# Changing a minibinder against a Trichuris globin domain

The target is a globin domain-containing protein from Trichuris.

Target sequence: MLNKAIVILLTLGFAAVGTYASSASIIKEQISKIEVNEENGGKLYEVFFTVKPEFHKFFDLKHAPEGKDVAHNQRFKTLGKLFLEKLKRIVMACEDEHQLKEEIKGLKMDHDPRHVGLTELKGAKPILMKFIEQQVGMTEEQKHAWTEMFKKFEKEYSELH

Starting minibinder: MSENYKNLSLEERLKRADKLNKKALKMDKKYVMGEMNRELKRRAESGESSEESDKEIRKEKYKEFRKIQKQGEKEHKEYKKEIREKYKKKQ

The two are predicted to dock like this:
């Protein structure tokens, strides 16, 4: 009887905390479960070219790389690791407006010369959502939290000229 | 686009491939070095930087770029081999 009441109390307390948890706290927790390394970088780009094969042109490739060859390609393993490093910095900075703006300025500087604008960066959302779901799973609450972060990112990106 | 490519000599096809490879490598280098510089700036602003830690960050980022460059050069050689083989078959 006492153990049952303790379990119920802890369950209610945990649910209340989960209800008030910010989207930032949720995505920071989830991103921490994904190791930033070349193996996961390669897996990210495998998802990338599966979801958006037409984006091969931004890497000056004649056609999209196929399947597992992407995941083992040293170029995409290294670029994917760097992408995950950047994603983690953006997530960790999502509550610091100055730092978030600095990270977004860097993205614009890196992508504007490639003619990659906001429309193409919005294409990154389905890639990242699929990758995160594959790596660590995703509940509806977690999907919502990532969606809120993408909305904030897109707003900040569009406000930088 | 594809029709313009079909009318090019072998030499011009190879020159186009070389230009694309140089552009791709230049953009990859800008990305890696840009990320390096932003990390160094972030660490300086937060009081985490030191001469030793900055040196290690630069070393790691140059190493990462060299991995990209090496793979890109390998792929570029294979791409040009494909261009020569396809051109020969169409002659």
């Amino acid at each position: 009887m006492l153990n049952k009441a303790i379990v119920i109390l802890l369950t209610l307390g945990f649910a209340a905390v989960g209800t008030y948890a910010s989207s930032a706290s949720i995505i920071k927790e989830q991103i921490s479960k994904i190791e930033v390394n070349e193996e996961n970088g390669g897996k990210l780009y495998e998802v990338f070219f599966t979801v958006k094969p037409e984006f091969h042109k931004f890497f000056d490739l004649k056609h999209a790389p196929e399947g597992k060859d992407v995941a083992h390609n040293q170029r995409f393993k290294t670029l994917g690791k760097l992408f995950l490093e950047k994603l983690k910095r953006i997530v960790m900075a999502c509550e610091d407006e100055h730092q978030l703006k600095e990270e977004i300025k860097g993205l614009k500087m890196d992508h504007d010369p490639r003619h990659v604008g906001l429309t193409e960066l919005k294409g990154a959302k389905p890639i990242l959502m699929k990758f995160i779901e594959q790596q660590v799973g995703m509940t509806e609450e977690q999907k919502h939290a990532w969606t809120e972060m993408f909305k904030k990112f897109e707003k900040e990106y569009s406000e930088l000229h | 686009m594809s029709e313009n490519y079909k009318n090019l000599s072998l030499e011009e096809r190879l020159k186009r491939a070389d230009k694309l490879n140089k552009k791709a490598l230049k953009m990859d280098k800008k990305y890696v070095m840009g990320e390096m510089n932003r990390e160094l700036k972030r660490r300086a602003e937060s009081g985490e930087s030191s001469e030793e830690s900055d040196k290690e960050i630069r070393k790691e980022k140059y190493k990462e770029f060299r991995k990209i460059q090496k793979q890109g050069e390998k792929e570029h050689k294979e791409y040009k081999k494909e261009i020569r083989e396809k051109y020969k078959k169409k002659q």

All structures and changes in binding described here are computational predictions rather than measurements.

## Trial 1: E35->K

E35->K reverses a charge on the binder's second helix. The starting design has no reliable placement on the target, so E35 has no known partners. Predicted binding is reduced. The variant cannot be placed reliably either, which leaves the result unexplained.

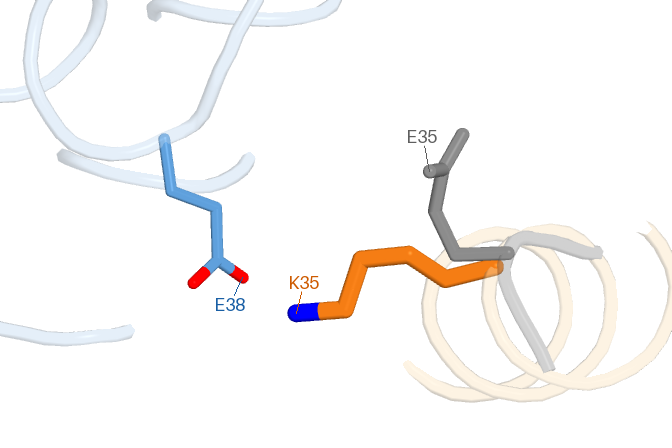
E35->K near target E38, with the old binder laid onto the new pose (old side chain gray, new one orange, target residues blue). These views use one predicted model apiece and draw its polar contacts as dashes; the discussion ignores those that don't recur across predictions.

## Trial 2: E64->S and K67->H

E64->S and K67->H replace charged residues on the binder's third helix, neither with established contacts. The model expects the pair to hurt. Docking stays uncertain, and the two effects cannot be separated.

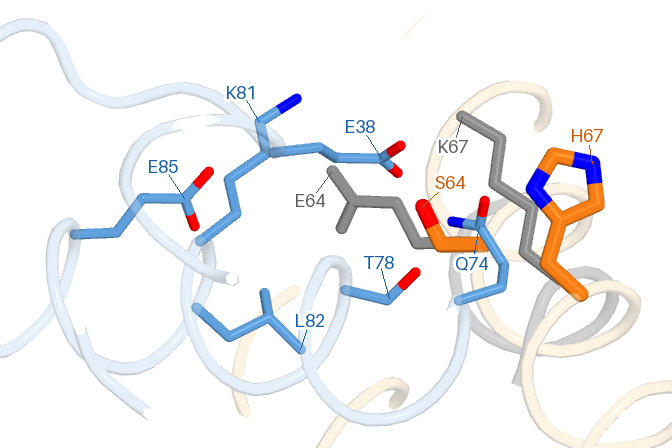
E64->S and K67->H with target E38, Q74, T78, K81, L82 and E85.

## Trial 3: K61->W

K61->W puts a large aromatic on the third helix, in place of a lysine whose partners are still unknown. This variant is predicted to bind more weakly, again with no dependable pose to show why.

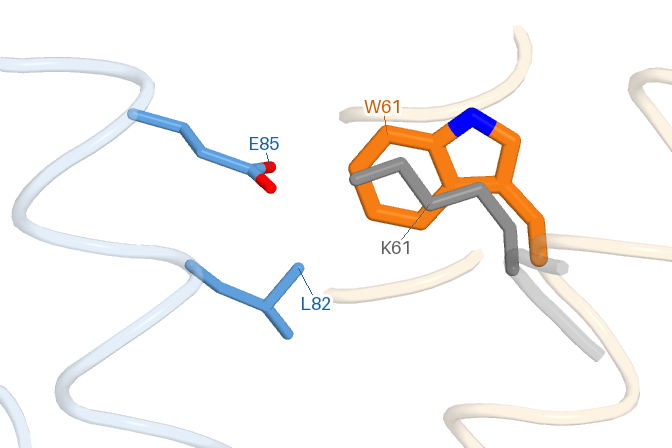
K61->W beside target L82 and E85.

## Trial 4: K41->R and K67->N

K41->R keeps a positive charge on the second helix, while K67->N removes one from the third. Neither lysine has defined contacts. By the model, the variant is less likely to bind. No clear interface emerges, so the starting design remains the baseline.

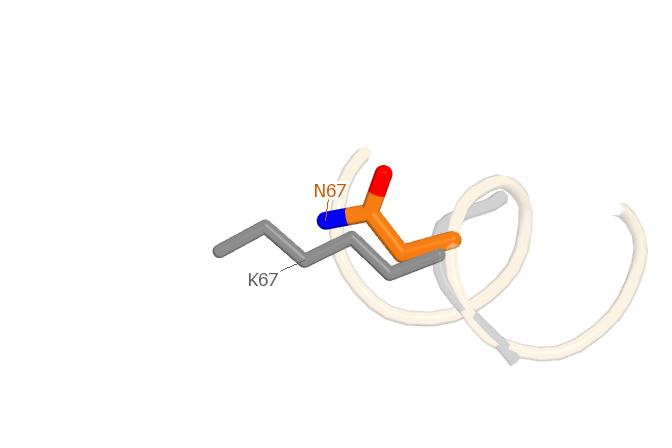
K67->N, with the old binder laid onto the new pose and no target residue close enough to draw.

## Trial 5: L20->M and K23->R

L20->M and K23->R are conservative changes about a turn apart on the second helix, at positions with no assigned contacts. Predicted binding is improved, and both enter the baseline.

The binder now has a well-defined pose. R23 forms a salt bridge with D60 in a target loop, and M20 grazes the same residue. Arginine's broad charged group suits a carboxylate and may anchor the helix, but the credit belongs to the pair.

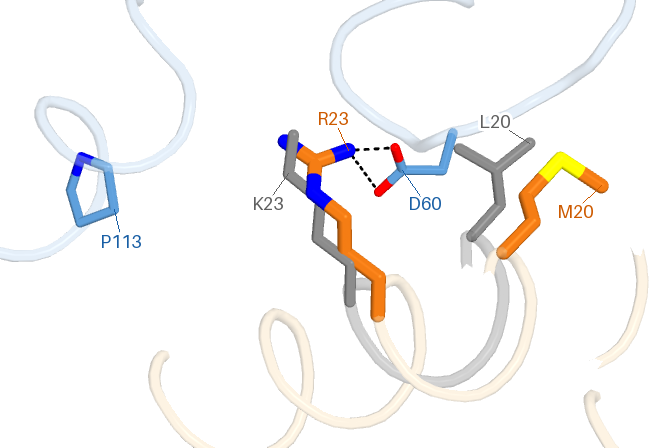
L20->M and K23->R with target D60 and P113.

## Trial 6: I68->K

I68->K places a charge on the third helix, where the isoleucine packs against target R75, T78 and L79. The variant is predicted to bind much more weakly, and its pose becomes uncertain. Lysine probably gives up snug nonpolar packing while bringing a positive charge toward the target's arginine.

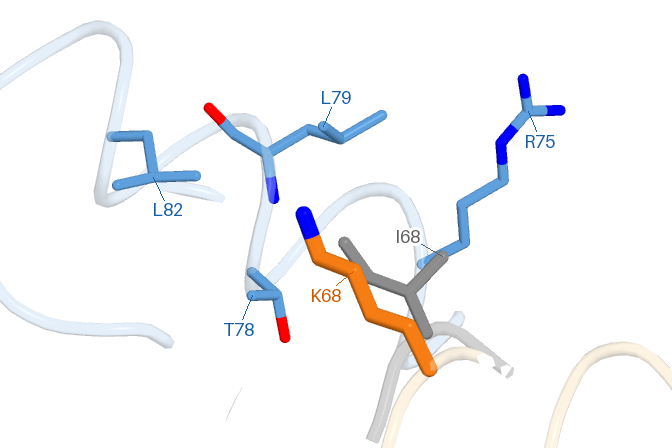
I68->K, laid onto the earlier design's pose, with target R75, T78, L79 and L82.

## Trial 7: A24->V and E75->K

A24->V enlarges a residue resting against target D60, and E75->K replaces a glutamate hydrogen-bonded to target N73. Predicted binding falls sharply. With no trustworthy pose left, the cause is open: a branched valine may fit poorly in the helix, or the reversed charge may be unwelcome.

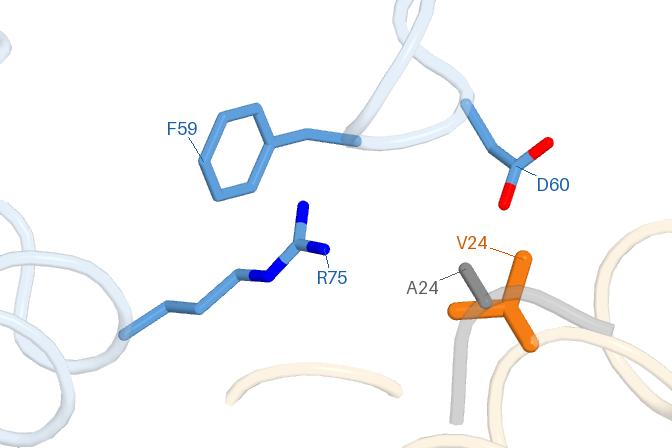
A24->V, laid onto the earlier design's pose, with target F59, D60 and R75.

## Trial 8: E64->F

E64->F removes a glutamate that packs on target T78 and forms a salt bridge with K81, though it also lies near the like-charged E85. The model expects this to hurt badly, and the binder loses its defined placement. A bulky ring cannot pair with the lysine and is probably a poor match for this charged patch.

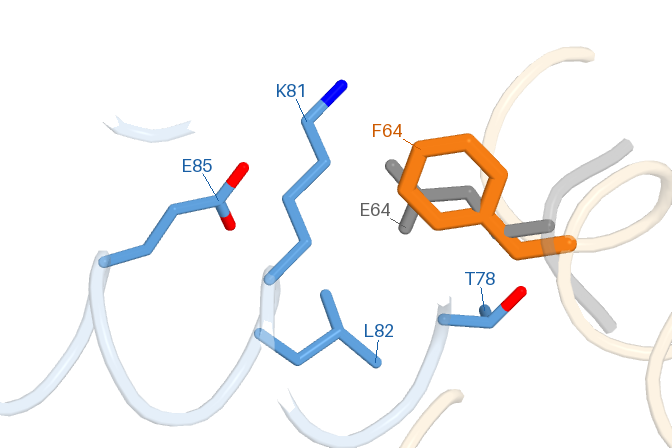
E64->F with target T78, K81, L82 and E85.

## Trial 9: E64->D

E64->D shortens that same glutamate, which sits against target T78, K81 and E85, by one carbon. The variant is predicted to bind more tightly and becomes the baseline.

D64 keeps the T78 packing and the K81 salt bridge. It is no longer close to E85, but it is now near target E38, another acid, so reduced repulsion is only a tentative explanation. Elsewhere, binder E35 gains packing on target K86, and binder R42 moves off the like-charged target R89, which may also contribute.

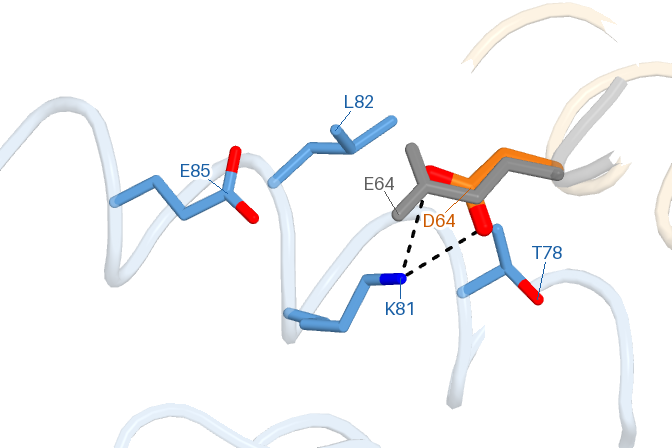
E64->D with target T78, K81, L82 and E85.

## Trial 10: G72->L

G72->L adds a side chain to the third helix, where glycine makes no consistent contact with the target. Predicted binding is greatly improved, and the change is carried forward.

L72 packs on target R75, and binder D28 now packs on target L79. Binder E35 loses its packing on target K86, and binder R42 returns to the vicinity of target R89. Leucine probably covers the nonpolar part of the R75 side chain, and it may also steady the helix, which glycine tends to loosen.

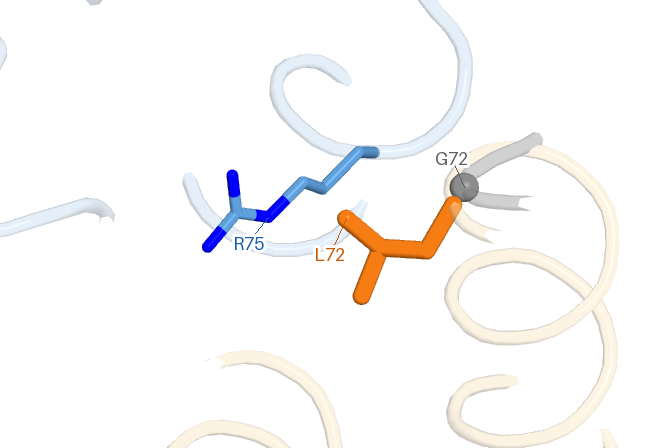
G72->L beside target R75.

## Trial 11: A24->R and K67->R

A24->R replaces the alanine against target D60. K67->R replaces a lysine that forms a salt bridge with target E38 and packs on Q74. Predicted binding is essentially unchanged, so the baseline stays.

R24 still packs on D60 and adds a hydrogen bond to its backbone, but approaches target R75. R67 keeps the lysine's contacts while nearing target K81. These like-charge encounters may offset the new bond. Position 24 evidently has room for a long side chain, so size alone is unlikely to explain trial 7.

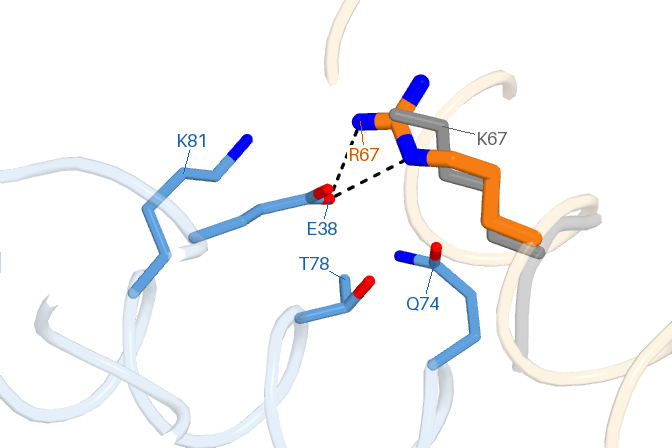
K67->R with target E38, Q74, T78 and K81.

## Trial 12: M20->Y and Q71->M

M20->Y alters a methionine that now packs on target D60 and L61, and Q71->M alters a glutamine lying against target N73, Q74 and R75. The variant is less likely to bind, by the model.

Y20 only brushes D60 and K62, while M71 keeps the glutamine's neighbors. The rigid ring may follow the loop less well than methionine, though losing a polar amide at 71 could also matter.

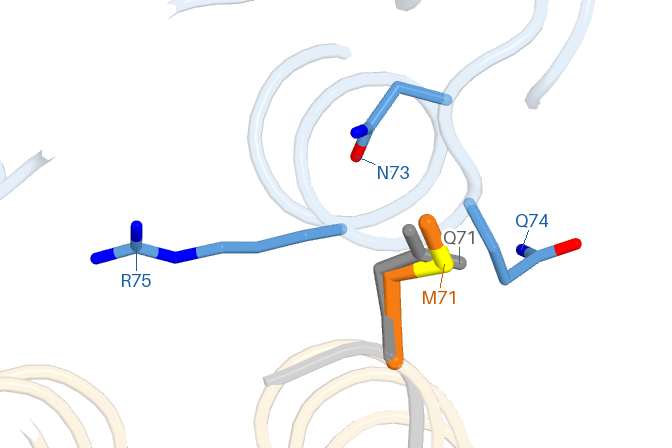
Q71->M with target N73, Q74 and R75.

## Trial 13: E75->Y

E75->Y swaps the binder glutamate that hydrogen-bonds to target N73 for an aromatic. The model sees no real difference in binding, and the baseline keeps glutamate.

Y75 instead packs on target L61 and hydrogen-bonds to the backbone of K62. This looks like an even trade of loop contacts, and it suggests the N73 bond is replaceable.

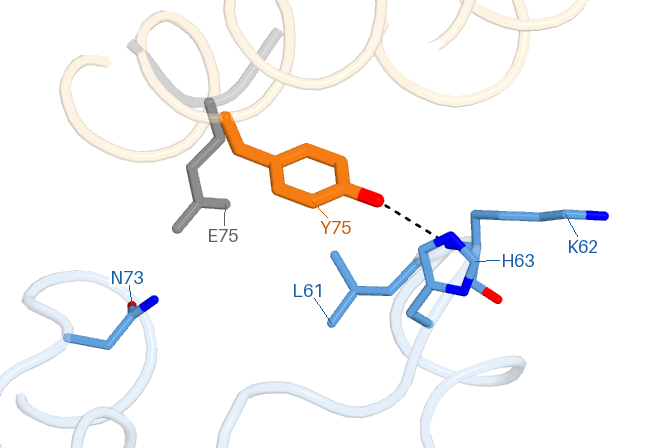
E75->Y with target L61, K62, H63 and N73.

## Trial 14: V32->P and K67->R

V32->P puts proline within the second helix, where valine only skims target L82. K67->R again replaces the lysine touching target E38 and Q74. Together they are predicted to weaken binding severely, and the pose is no longer reliable.

Since R67 was tolerated in trial 11, proline is the likelier cause. It lacks the backbone hydrogen that a helix needs and could distort this binding face.

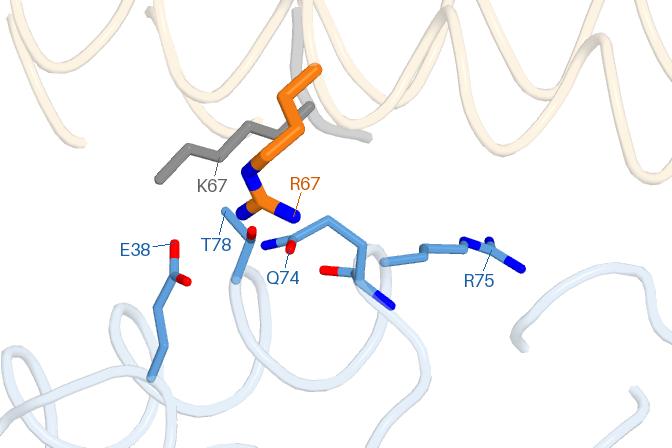
K67->R, laid onto the earlier design's pose, with target E38, Q74, R75 and T78.

## Trial 15: R42->Q and D64->L

R42->Q removes a positive charge near target R89. D64->L removes the acid that packs on target T78 and pairs with K81, close to E38. Predicted binding is reduced.

Q42 gains a hydrogen bond to target E103, and L64 packs on T78 and L82, but the K81 salt bridge is gone. That loss plausibly outweighs the gains, in line with trial 8, although this pair does not isolate it.

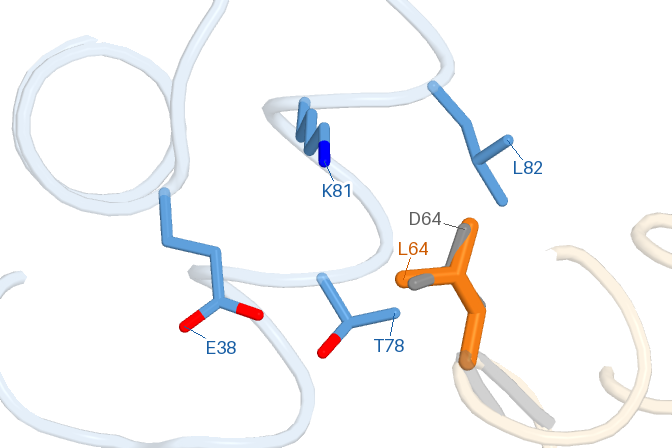
D64->L with target E38, T78, K81 and L82.

## Trial 16: E35->Y

E35->Y replaces a glutamate that forms salt bridges with target K86 and R89 while lying near the like-charged D110. Binding is predicted to stay about the same, and the change is not kept.

Y35 packs on target L82, E85 and K86 and hydrogen-bonds to E85. Binder R38 also gains a hydrogen bond to the backbone of target G106. These contacts seem to compensate for the lost salt bridges.

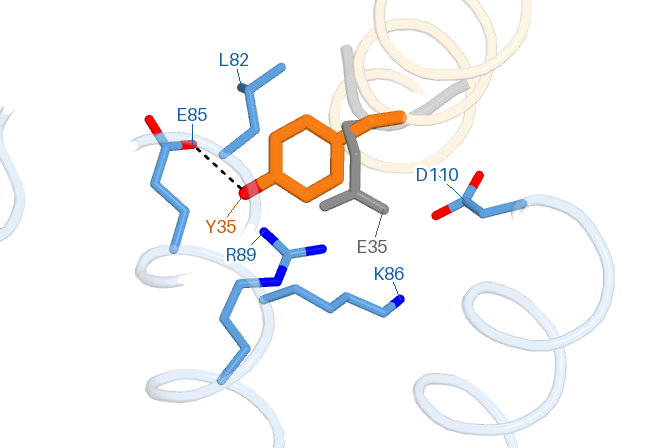
E35->Y with target L82, E85, K86, R89 and D110.

## What this target wants from a binder

The best design comes from trial 10 and carries L20->M, K23->R, E64->D and G72->L. It has a well-defined modelled interface and is predicted to bind much more tightly than the start.

Final sequence: MSENYKNLSLEERLKRADKMNKRALKMDKKYVMGEMNRELKRRAESGESSEESDKEIRKEKYKDFRKIQKQLEKEHKEYKKEIREKYKKKQ

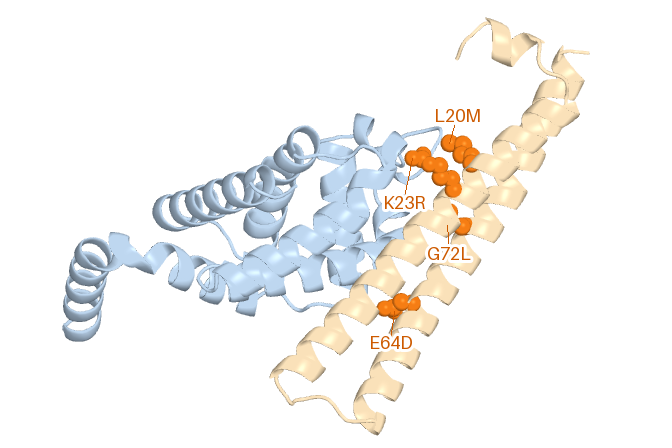
The final complex, with the target pale blue, the binder pale orange and side chains that differ from the start as orange spheres.

On the binder's third helix, the predictions favor nonpolar side chains at I68 and L72, against target R75 and, for I68, T78 and L79. They favor an acid at 64 facing target K81, with aspartate ahead of glutamate. A positive residue at 67 pairs with target E38, and Q71 lies against target N73, Q74 and R75.

On the second helix, the favored pair is a flexible M20 and a positive R23 at the target's D60 loop. Binder D28 forms salt bridges with target R75 and R114, and binder Y31 packs on target L79, L82 and D110, though neither was varied. Binder positions 35 and 75 accept glutamate or tyrosine.

The predictions argue against lysine at 68, a large nonpolar residue in place of the acid at 64, glycine at 72 and, by inference, proline within the second helix.